Engineer: The target is a DNA-binding response regulator from Kaistella, possibly just one domain of it.

Target sequence: MKPKVILCGDDGENSVLLLPFFEKYNLGKDFEIETVSEVSLLSDLPHNEDCILFLNSAGYSTESITGLVQNLLQKNPCLKIIIYAIELEILDLKKLFEKGIKAYLGKNFLEKELEEALVTVNSGKIYITDEVKNRLVHFVCEVEDAEIRVHQLNIEITRREREVLKLVCQGFRTKKIADQLGISPHTVECHRRNIMHKFKIRNSANLVKFAKENHLVEN

Starting binder: SSVSALRAVLQRLVSKARSGEASREELIEKLREAGRIVREEGISKEEVLEILREMEPESLIIILKMVVN

Predicted starting complex, target first:
């Protein structure tokens, strides 16, 4: 029994056309190929049919294509969805893969990538293009930008300044901080002032917010 | 080498995520460790890409799921 492939929206004037690739490589020999002209016809797919859906997503908003994918997979969890012809940001890619798509081919994919996606997804596996891998490279390389700035600031504050900052974030007033640390209230204020200068922060409420958001004092 | 260290950290991140025993915060901290290695050792984006090309798609999805809003 041949695996079924559905080409949805492959007849648009400004769309990337897949049917010519399937014909060029005689894929009808290995697949039962069906074309569907519009998205509304996809809601009638059998619930338990195991097939591959190439979904032309040109012209859709990210929100609408995400909703469509979710509805299709709720009706047919075995459906293997390949999204193409749309430009997506990394957060949108995350959402679609979380919903259960098997591949994303973007707007400028190669014939080789189409062939690899088809073979990979037909085997029940996820296919990841170099385009998506490059986006993950940028994410991995940039995950530390904020952490590095906070780490550098954390090195510059002294042990005593950190003790003062911890108590400030717990809501202690200057007198209580001084009492607890065994130093003068004047010294506490000097530490607070130094901390605020190092973080370039103008008031205590913003200092507390910054320190908590950046995990400088937890634990 | 520095590339080997990065590869090991990313492989351990994926292993911890698959075991189900690590919290999301622990996984994010492991990813931050990978970012520190890249920056501190001067690993190029091309070298990071080659590591990601070696990884299974399911491992890459684990990393993708860690992207935050």
């Amino acid at each position: 029994m041949k695996p079924k492939v559905i080409l949805c929206g492959d007849d648009g004037e400004n769309s990337v056309l897949l049917l010519p690739f399937f014909e060029k490589y005689n894929l009808g020999k290995d697949f039962e190929i069906e074309t569907v002209s519009e998205v509304s016809l996809l809601s009638d797919l059998p619930h338990n049919e195991d097939c591959i859906l190439f979904l032309n997503s040109a012209g859709y908003s990210t929100e609408s294509i995400t909703g469509l994918v979710q509805n299709l997979l709720q009706k047919n969890p075995c459906l293997k969805i390949i999204i193409y012809a749309i430009e997506l940001e990394i957060l949108d890619l995350k959402k679609l893969f979380e919903k259960g798509i098997k591949a994303y081919l973007g707007k400028n994919f190669l014939e080789k990538e189409l062939e690899e996606a088809l073979v990979t997804v037909n085997s029940g596996k996820i296919y990841i293009t170099d385009e998506v891998k490059n986006r993950l490279v940028h994410f991995v390389c940039e995950v530390e930008d904020a952490e590095i700035r906070v780490h550098q600031l954390n090195i510059e504050i002294t042990r005593r300044e950190r003790e003062v900052l911890k108590l400030v974030c717990q809501g202690f007033r200057t007198k209580k901080i001084a009492d607890q640390l065994g130093i003068s209230p004047h010294t506490v204020e000097c530490h607070r002032r130094n901390i605020m200068h190092k973080f370039k922060i103008r008031n205590s409420a913003n200092l507390v917010k910054f320190a908590k958001e950046n995990h400088l004092v937890e634990n | 080498s520095s590339v080997s260290a990065l590869r090991a950290v990313l492989q351990r991140l994926v292993s911890k995520a698959r075991s189900g025993e690590a919290s999301r915060e622990e996984l994010i901290e492991k990813l931050r460790e990978a970012g520190r290695i890249v920056r501190e050792e001067g690993i190029s984006k091309e070298e990071v890409l080659e590591i990601l090309r070696e990884m299974e798609p399911e491992s890459l999805i684990i990393i993708l799921k860690m992207v935050v809003n």

Analyst: Every structure and outcome here is computed, and nothing has been measured.

Engineer: The first step is L49K+L52Q. What do those leucines touch, and how does the change fare?

Analyst: Both sit in the binder's third helix. Leu49 lies against the target's Lys133, Asn134 and Val137, and Leu52 against Leu136 and Val137. The pair is predicted to be severely damaging. No reliable binding arrangement emerges, perhaps because two polar side chains cover this nonpolar patch poorly.

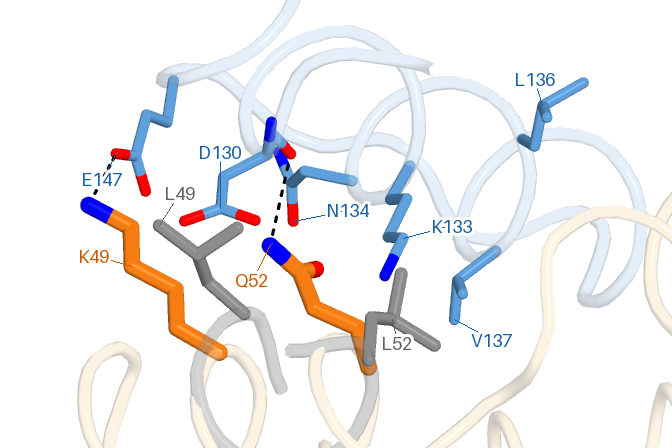
L49K+L52Q near the target's Lys133, Asn134, Leu136 and Val137, with old side chains gray, new ones orange and target residues blue. Dashes in these pictures mark polar contacts in a single prediction; the text counts only contacts that most of the models share.

Engineer: What about R32N+R53H on the starting design?

Analyst: Arg32, in the second helix, rests on the target's Glu144, and Arg53, in the third, forms a salt bridge with its Asp130. The prediction is that this is damaging. Asn32 moves to the target's Val143, while His53 hydrogen-bonds to its Lys133. Leaving Asp130 without a positive partner may be the cost.

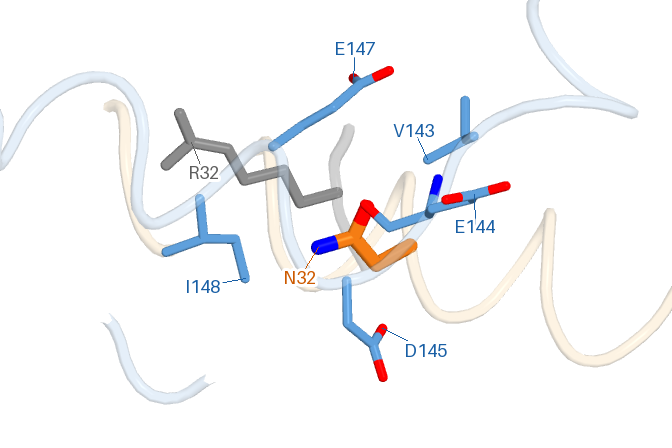
R32N beside the target's Val143 and Glu144.

Engineer: And E33L+R39K+V48A?

Analyst: In the second helix, Glu33 has no lasting contact and Arg39 grazes the target's Cys141 and Glu144. Val48, in the third, sits on its Val137. Together they are predicted to be highly damaging. Neither Leu33 nor Lys39 engages the target, and Ala48 still reaches Val137. Alanine may fill the space less well, but the contacts don't explain so large a loss.

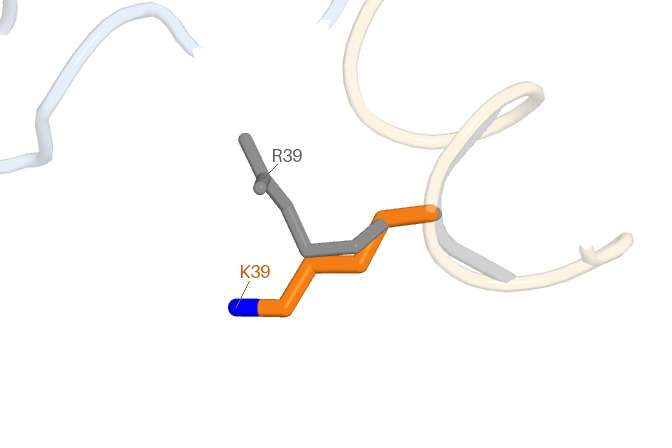
R39K, with the old binder laid onto the new pose and no target residue close enough to draw.

Engineer: Next is L49K+R53N+E58K.

Analyst: Leu49 covers the target's Val137, Arg53 pairs with its Asp130, and Glu58, in the fourth helix, brushes its Ile126. This set is predicted to be tolerated, with no real change, so the start remains the running best. Asn53 loses the salt bridge and Lys58 has no steady partner. However, Lys49 now pairs with Asp130, hydrogen-bonds to Asn134 and still lies along Lys133 and Val137. It seems to do both jobs, which points to L52Q as the likelier problem in the first step.

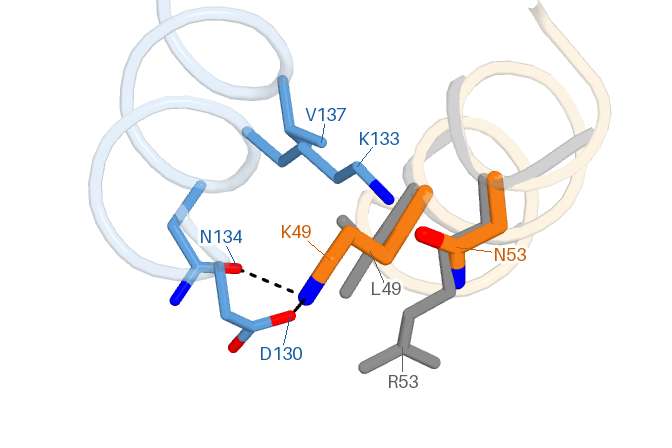
L49K+R53N by the target's Asp130, Lys133, Asn134 and Val137, with the old binder laid onto the new pose.

Engineer: How does G35L+M66L do?

Analyst: Gly35, in the second helix, is just within reach of the target's Val140, Val143 and Glu144. Met66, in the fourth, skims its Phe139. A heavily damaging effect is predicted. Leu35 meets Val140 and Leu66 has no steady contact. The binder shifts, pulling its Leu31 off Phe139 and Val143, so glycine may be what lets this helix sit close.

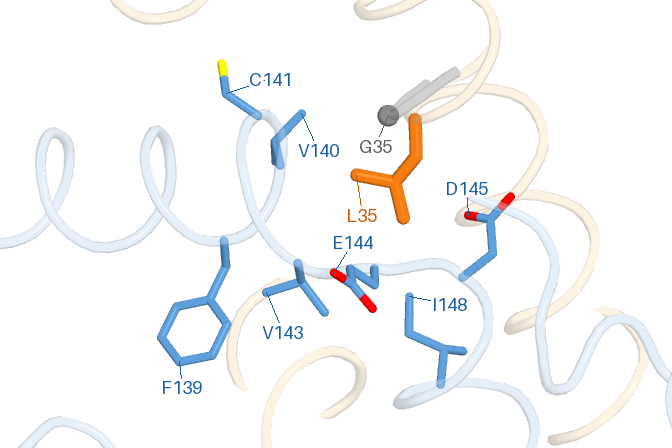
G35L among the target's Phe139, Val140, Val143 and Glu144.

Engineer: What happens with S19A+K65S?

Analyst: Ser19, in the first helix, has no regular partner. Lys65, in the fourth, makes a backbone hydrogen bond with the target's Lys94 and leans on its Glu98. The pair is predicted to be advantageous and becomes the running best. Ser65 keeps the hydrogen bond, Ala19 stays clear of the target, and the binder's Met66 settles onto Phe139. Removing a positive charge near Lys94 could help, as could alanine's preference for helices, but neither is tested alone.

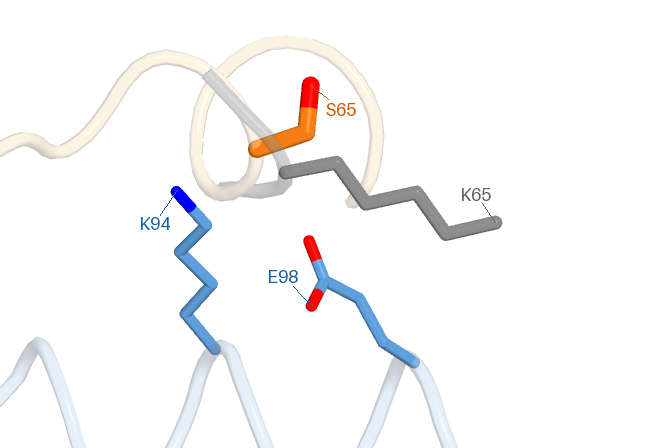
K65S next to the target's Lys94 and Glu98.

Engineer: With those two carried forward, what does L64Y+V67F do?

Analyst: Leu64, in the fourth helix, nestles among the target's Ile90, Lys94, Phe97 and Leu136. Val67, in the tail beyond, touches Ile90, Leu91 and Phe139 and makes a backbone hydrogen bond with Lys94. The change is predicted to be severely damaging. Tyr64 trades Lys94 for Val132, Phe67 retains only Phe139, and the bonds from binder positions 65 and 67 to Lys94 both disappear. The rings are probably too bulky together.

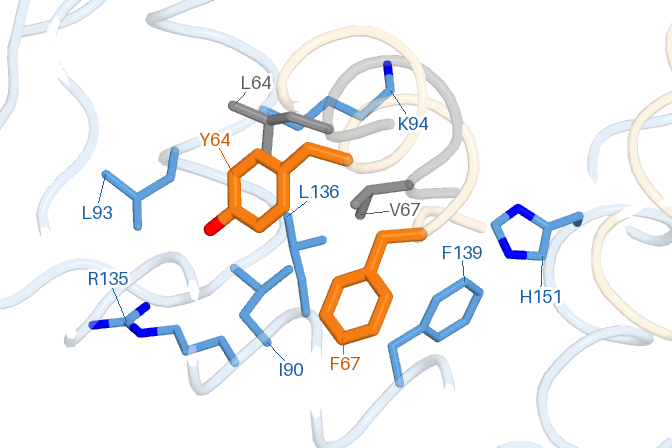
L64Y+V67F among the target's Ile90, Lys94, Leu136 and Phe139.

Engineer: And K45S+V67A?

Analyst: Lys45, in the third helix, lies across the target's Val137 and His138, hydrogen-bonding to the histidine. Val67 has the contacts just described. This comes out as damaging in the prediction. Ser45 hardly reaches Val137 and loses His138, while Ala67 keeps its backbone bond but lets go of Leu91. Both shorter side chains give up contact, so either could be responsible.

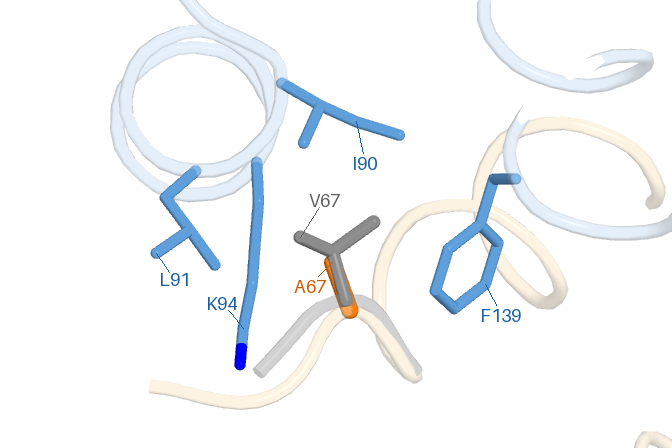
V67A near the target's Ile90, Leu91, Lys94 and Phe139.

Engineer: Now take R24Y+G35E+N69R.

Analyst: Arg24, in the second helix, is near the target's like-charged Lys94. Gly35 grazes its Val140 and Val143, and the terminal Asn69 its Leu91 and Arg202. The trio is predicted to be damaging. Tyr24 removes the repulsion but finds no partner, and Arg69 only brushes Lys94. Glu35 puts a negative charge against the target's Glu144. Again the binder shifts and its Leu31 leaves Phe139, consistent with position 35 having little room.

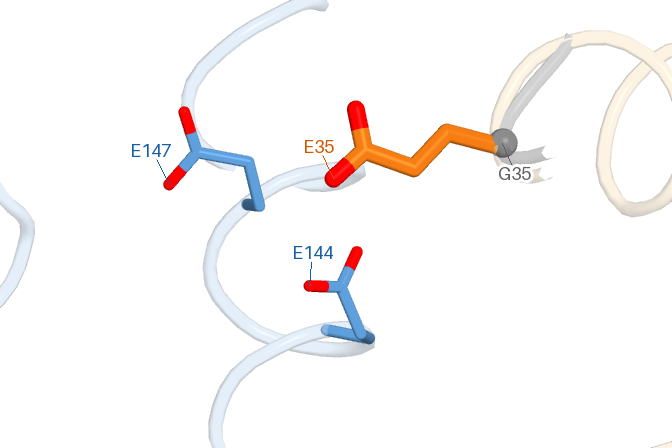
G35E near the target's Glu144 and Glu147, with the old binder laid onto the new pose.

Engineer: What comes of V38F+R39H+V48Y?

Analyst: Val38, in the second helix, sits on the target's Cys141. In the running best, Arg39 hydrogen-bonds to the backbone of its Val143, and Val48 touches its Val137. The predicted effect is strongly damaging. The binder moves, taking Phe38 to the target's Glu144 and Ile148, His39 to Ile148, His151 and Gln152, and Tyr48 to Cys141 and Glu144. The binder's Leu31 loses Phe139. The larger rings likely force it out of register.

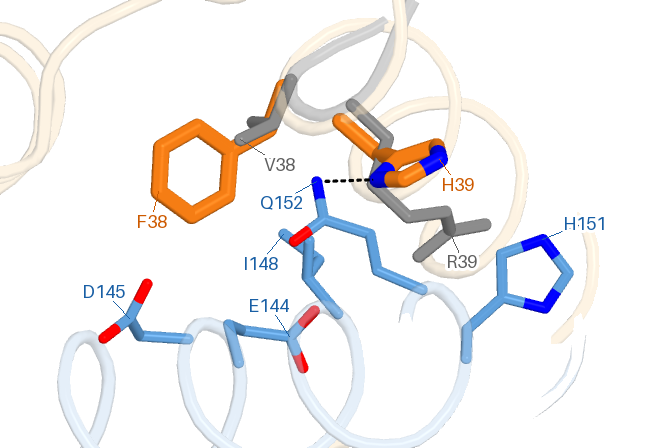
V38F+R39H by the target's Glu144, Ile148, His151 and Gln152, with the old binder laid onto the new pose.

Engineer: And L52E+L60F?

Analyst: Leu52 covers the target's Leu136 and Val137, and Leu60, in the fourth helix, fits against its Ile128, Lys133 and Leu136. These are predicted to be very damaging, leaving no dependable model of the complex. Phe60 may crowd the site, but both polar replacements of Leu52 coincide with this result, suggesting that the position needs to be nonpolar.

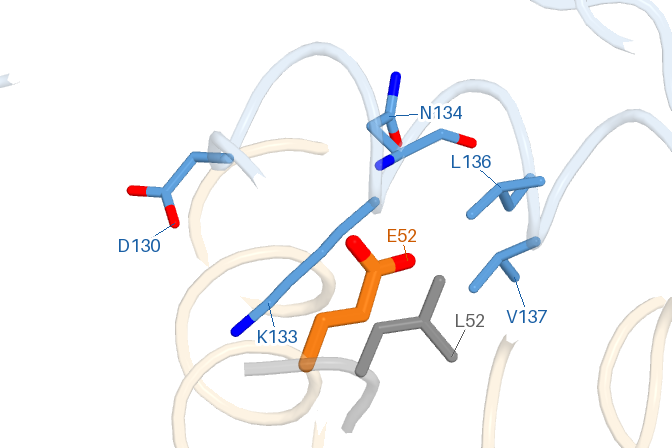
L52E near the target's Lys133, Leu136 and Val137.

Engineer: How about L31V+R32Q?

Analyst: Leu31, in the second helix, contacts the target's Phe139 and Val143. Arg32 now rests on its Glu144 and Ala146 and hydrogen-bonds to the Glu144 backbone. The substitutions are predicted to be tolerated, about level with the running best, and aren't kept. Val31 holds both nonpolar contacts, while Gln32 only skims the target. Arg32 therefore looks dispensable, making R53H the stronger suspect in the second step.

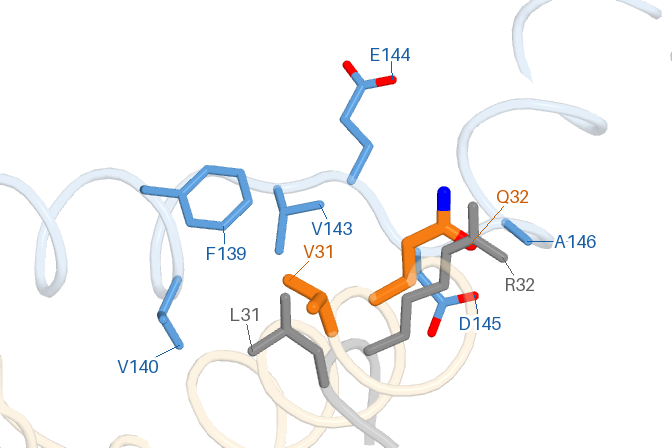
L31V+R32Q beside the target's Phe139, Val143, Glu144 and Ala146.

Engineer: What does L49H+I61Y give?

Analyst: Leu49 spans the target's Lys133, Asn134 and Val137, and Ile61, in the fourth helix, meets its Phe97, Ile126 and Ile128. The combination is predicted to be seriously damaging. His49 keeps only Val137, and Tyr61 loses Ile128. The binder's Leu60 also leaves Leu136, and its Met66 leaves Phe139. Histidine may lack the reach of lysine, or tyrosine may fit poorly in this setting.

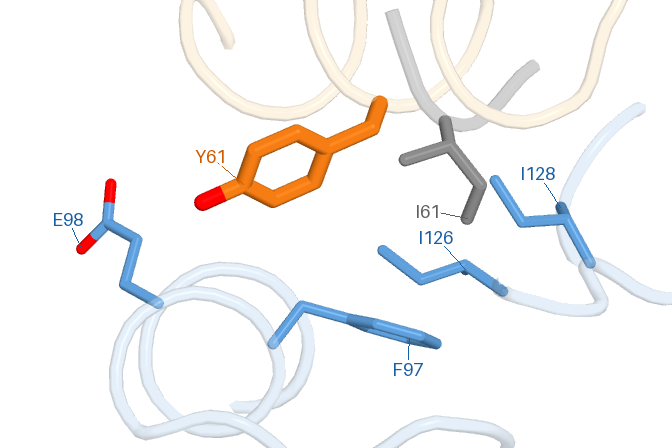
I61Y near the target's Phe97, Ile126 and Ile128.

Engineer: And V38I+P57G+I61Y?

Analyst: Val38 touches the target's Cys141, Pro57 in the fourth helix rests on its Ile126, and Ile61 meets Phe97, Ile126 and Ile128. This step is predicted to be advantageous, and all three join the running best. Ile38 adds Val140, while Gly57 makes only glancing contact. Tyr61 now spreads across the target's Phe97, Glu98, Ile126, His197 and Lys200 and hydrogen-bonds to the His197 backbone. The binder's Arg39 gains a salt bridge with Glu144. Removing proline may let the tyrosine settle, though Leu49 is also intact this time, so no single substitution earns the credit.

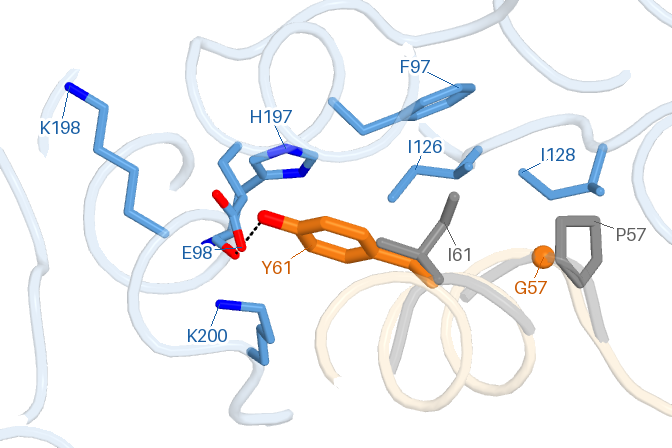
P57G+I61Y among the target's Phe97, Ile126, His197 and Lys200, with the old binder laid onto the new pose.

Engineer: From there, what about R18Q+V68H?

Analyst: Arg18, in the first helix, shares a backbone-to-backbone hydrogen bond with the target's Arg202, with their like charges close together. Val68, in the tail, touches its Ile148. The pair is predicted to be tolerated, with no clear gain, and isn't adopted. Gln18 keeps the bond without the repulsion, while His68 leaves Ile148 and just brushes Leu91 and Phe139. A gain and a loss may cancel.

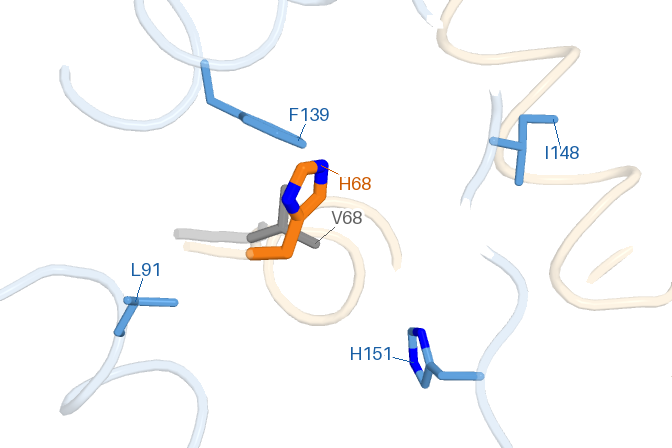
V68H near the target's Leu91, Phe139 and Ile148.

Engineer: Which design is best overall?

Analyst: The one carrying S19A+V38I+P57G+I61Y+K65S, which is predicted to be advantageous over the start and has a confidently modelled interface.

Final binder: SSVSALRAVLQRLVSKARAGEASREELIEKLREAGRIIREEGISKEEVLEILREMEGESLYIILSMVVN

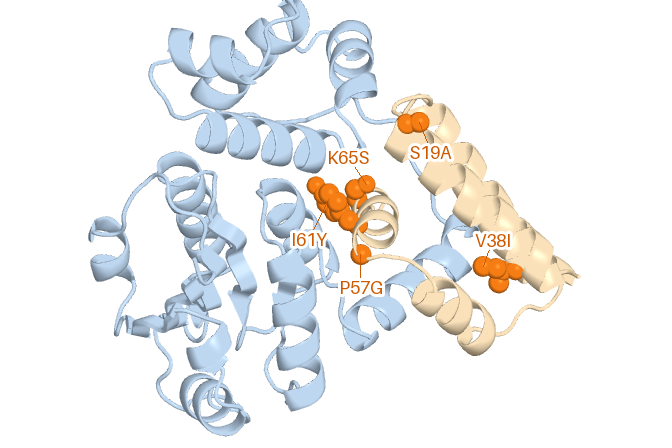
The final complex, with the target pale blue, the binder pale orange and side chains that differ from the start as orange spheres.

Engineer: So what does this target want from a binder?

Analyst: The predictions favor nonpolar cover over the target's Ile90, Phe97, Leu136, Val137 and Phe139, supplied by binder leucines at 52, 60 and 64, valines at 48 and 67, and leucine or valine at 31. Around that core, they favor Lys45 reaching the target's His138, a positive partner for its Asp130 from binder position 53 or 49, and backbone bonds from 65 and 67 to its Lys94. Tyr61 is favored in company with Gly57, Ile38 and Leu49, as is Ser65 with Ala19.

Most of these lessons come from combined substitutions, so they are inferences. With that caveat, the predictions argue against polar residues at 52, replacing Gly35 with something larger, and aromatic rings at 38, 48, 60, 64 or 67.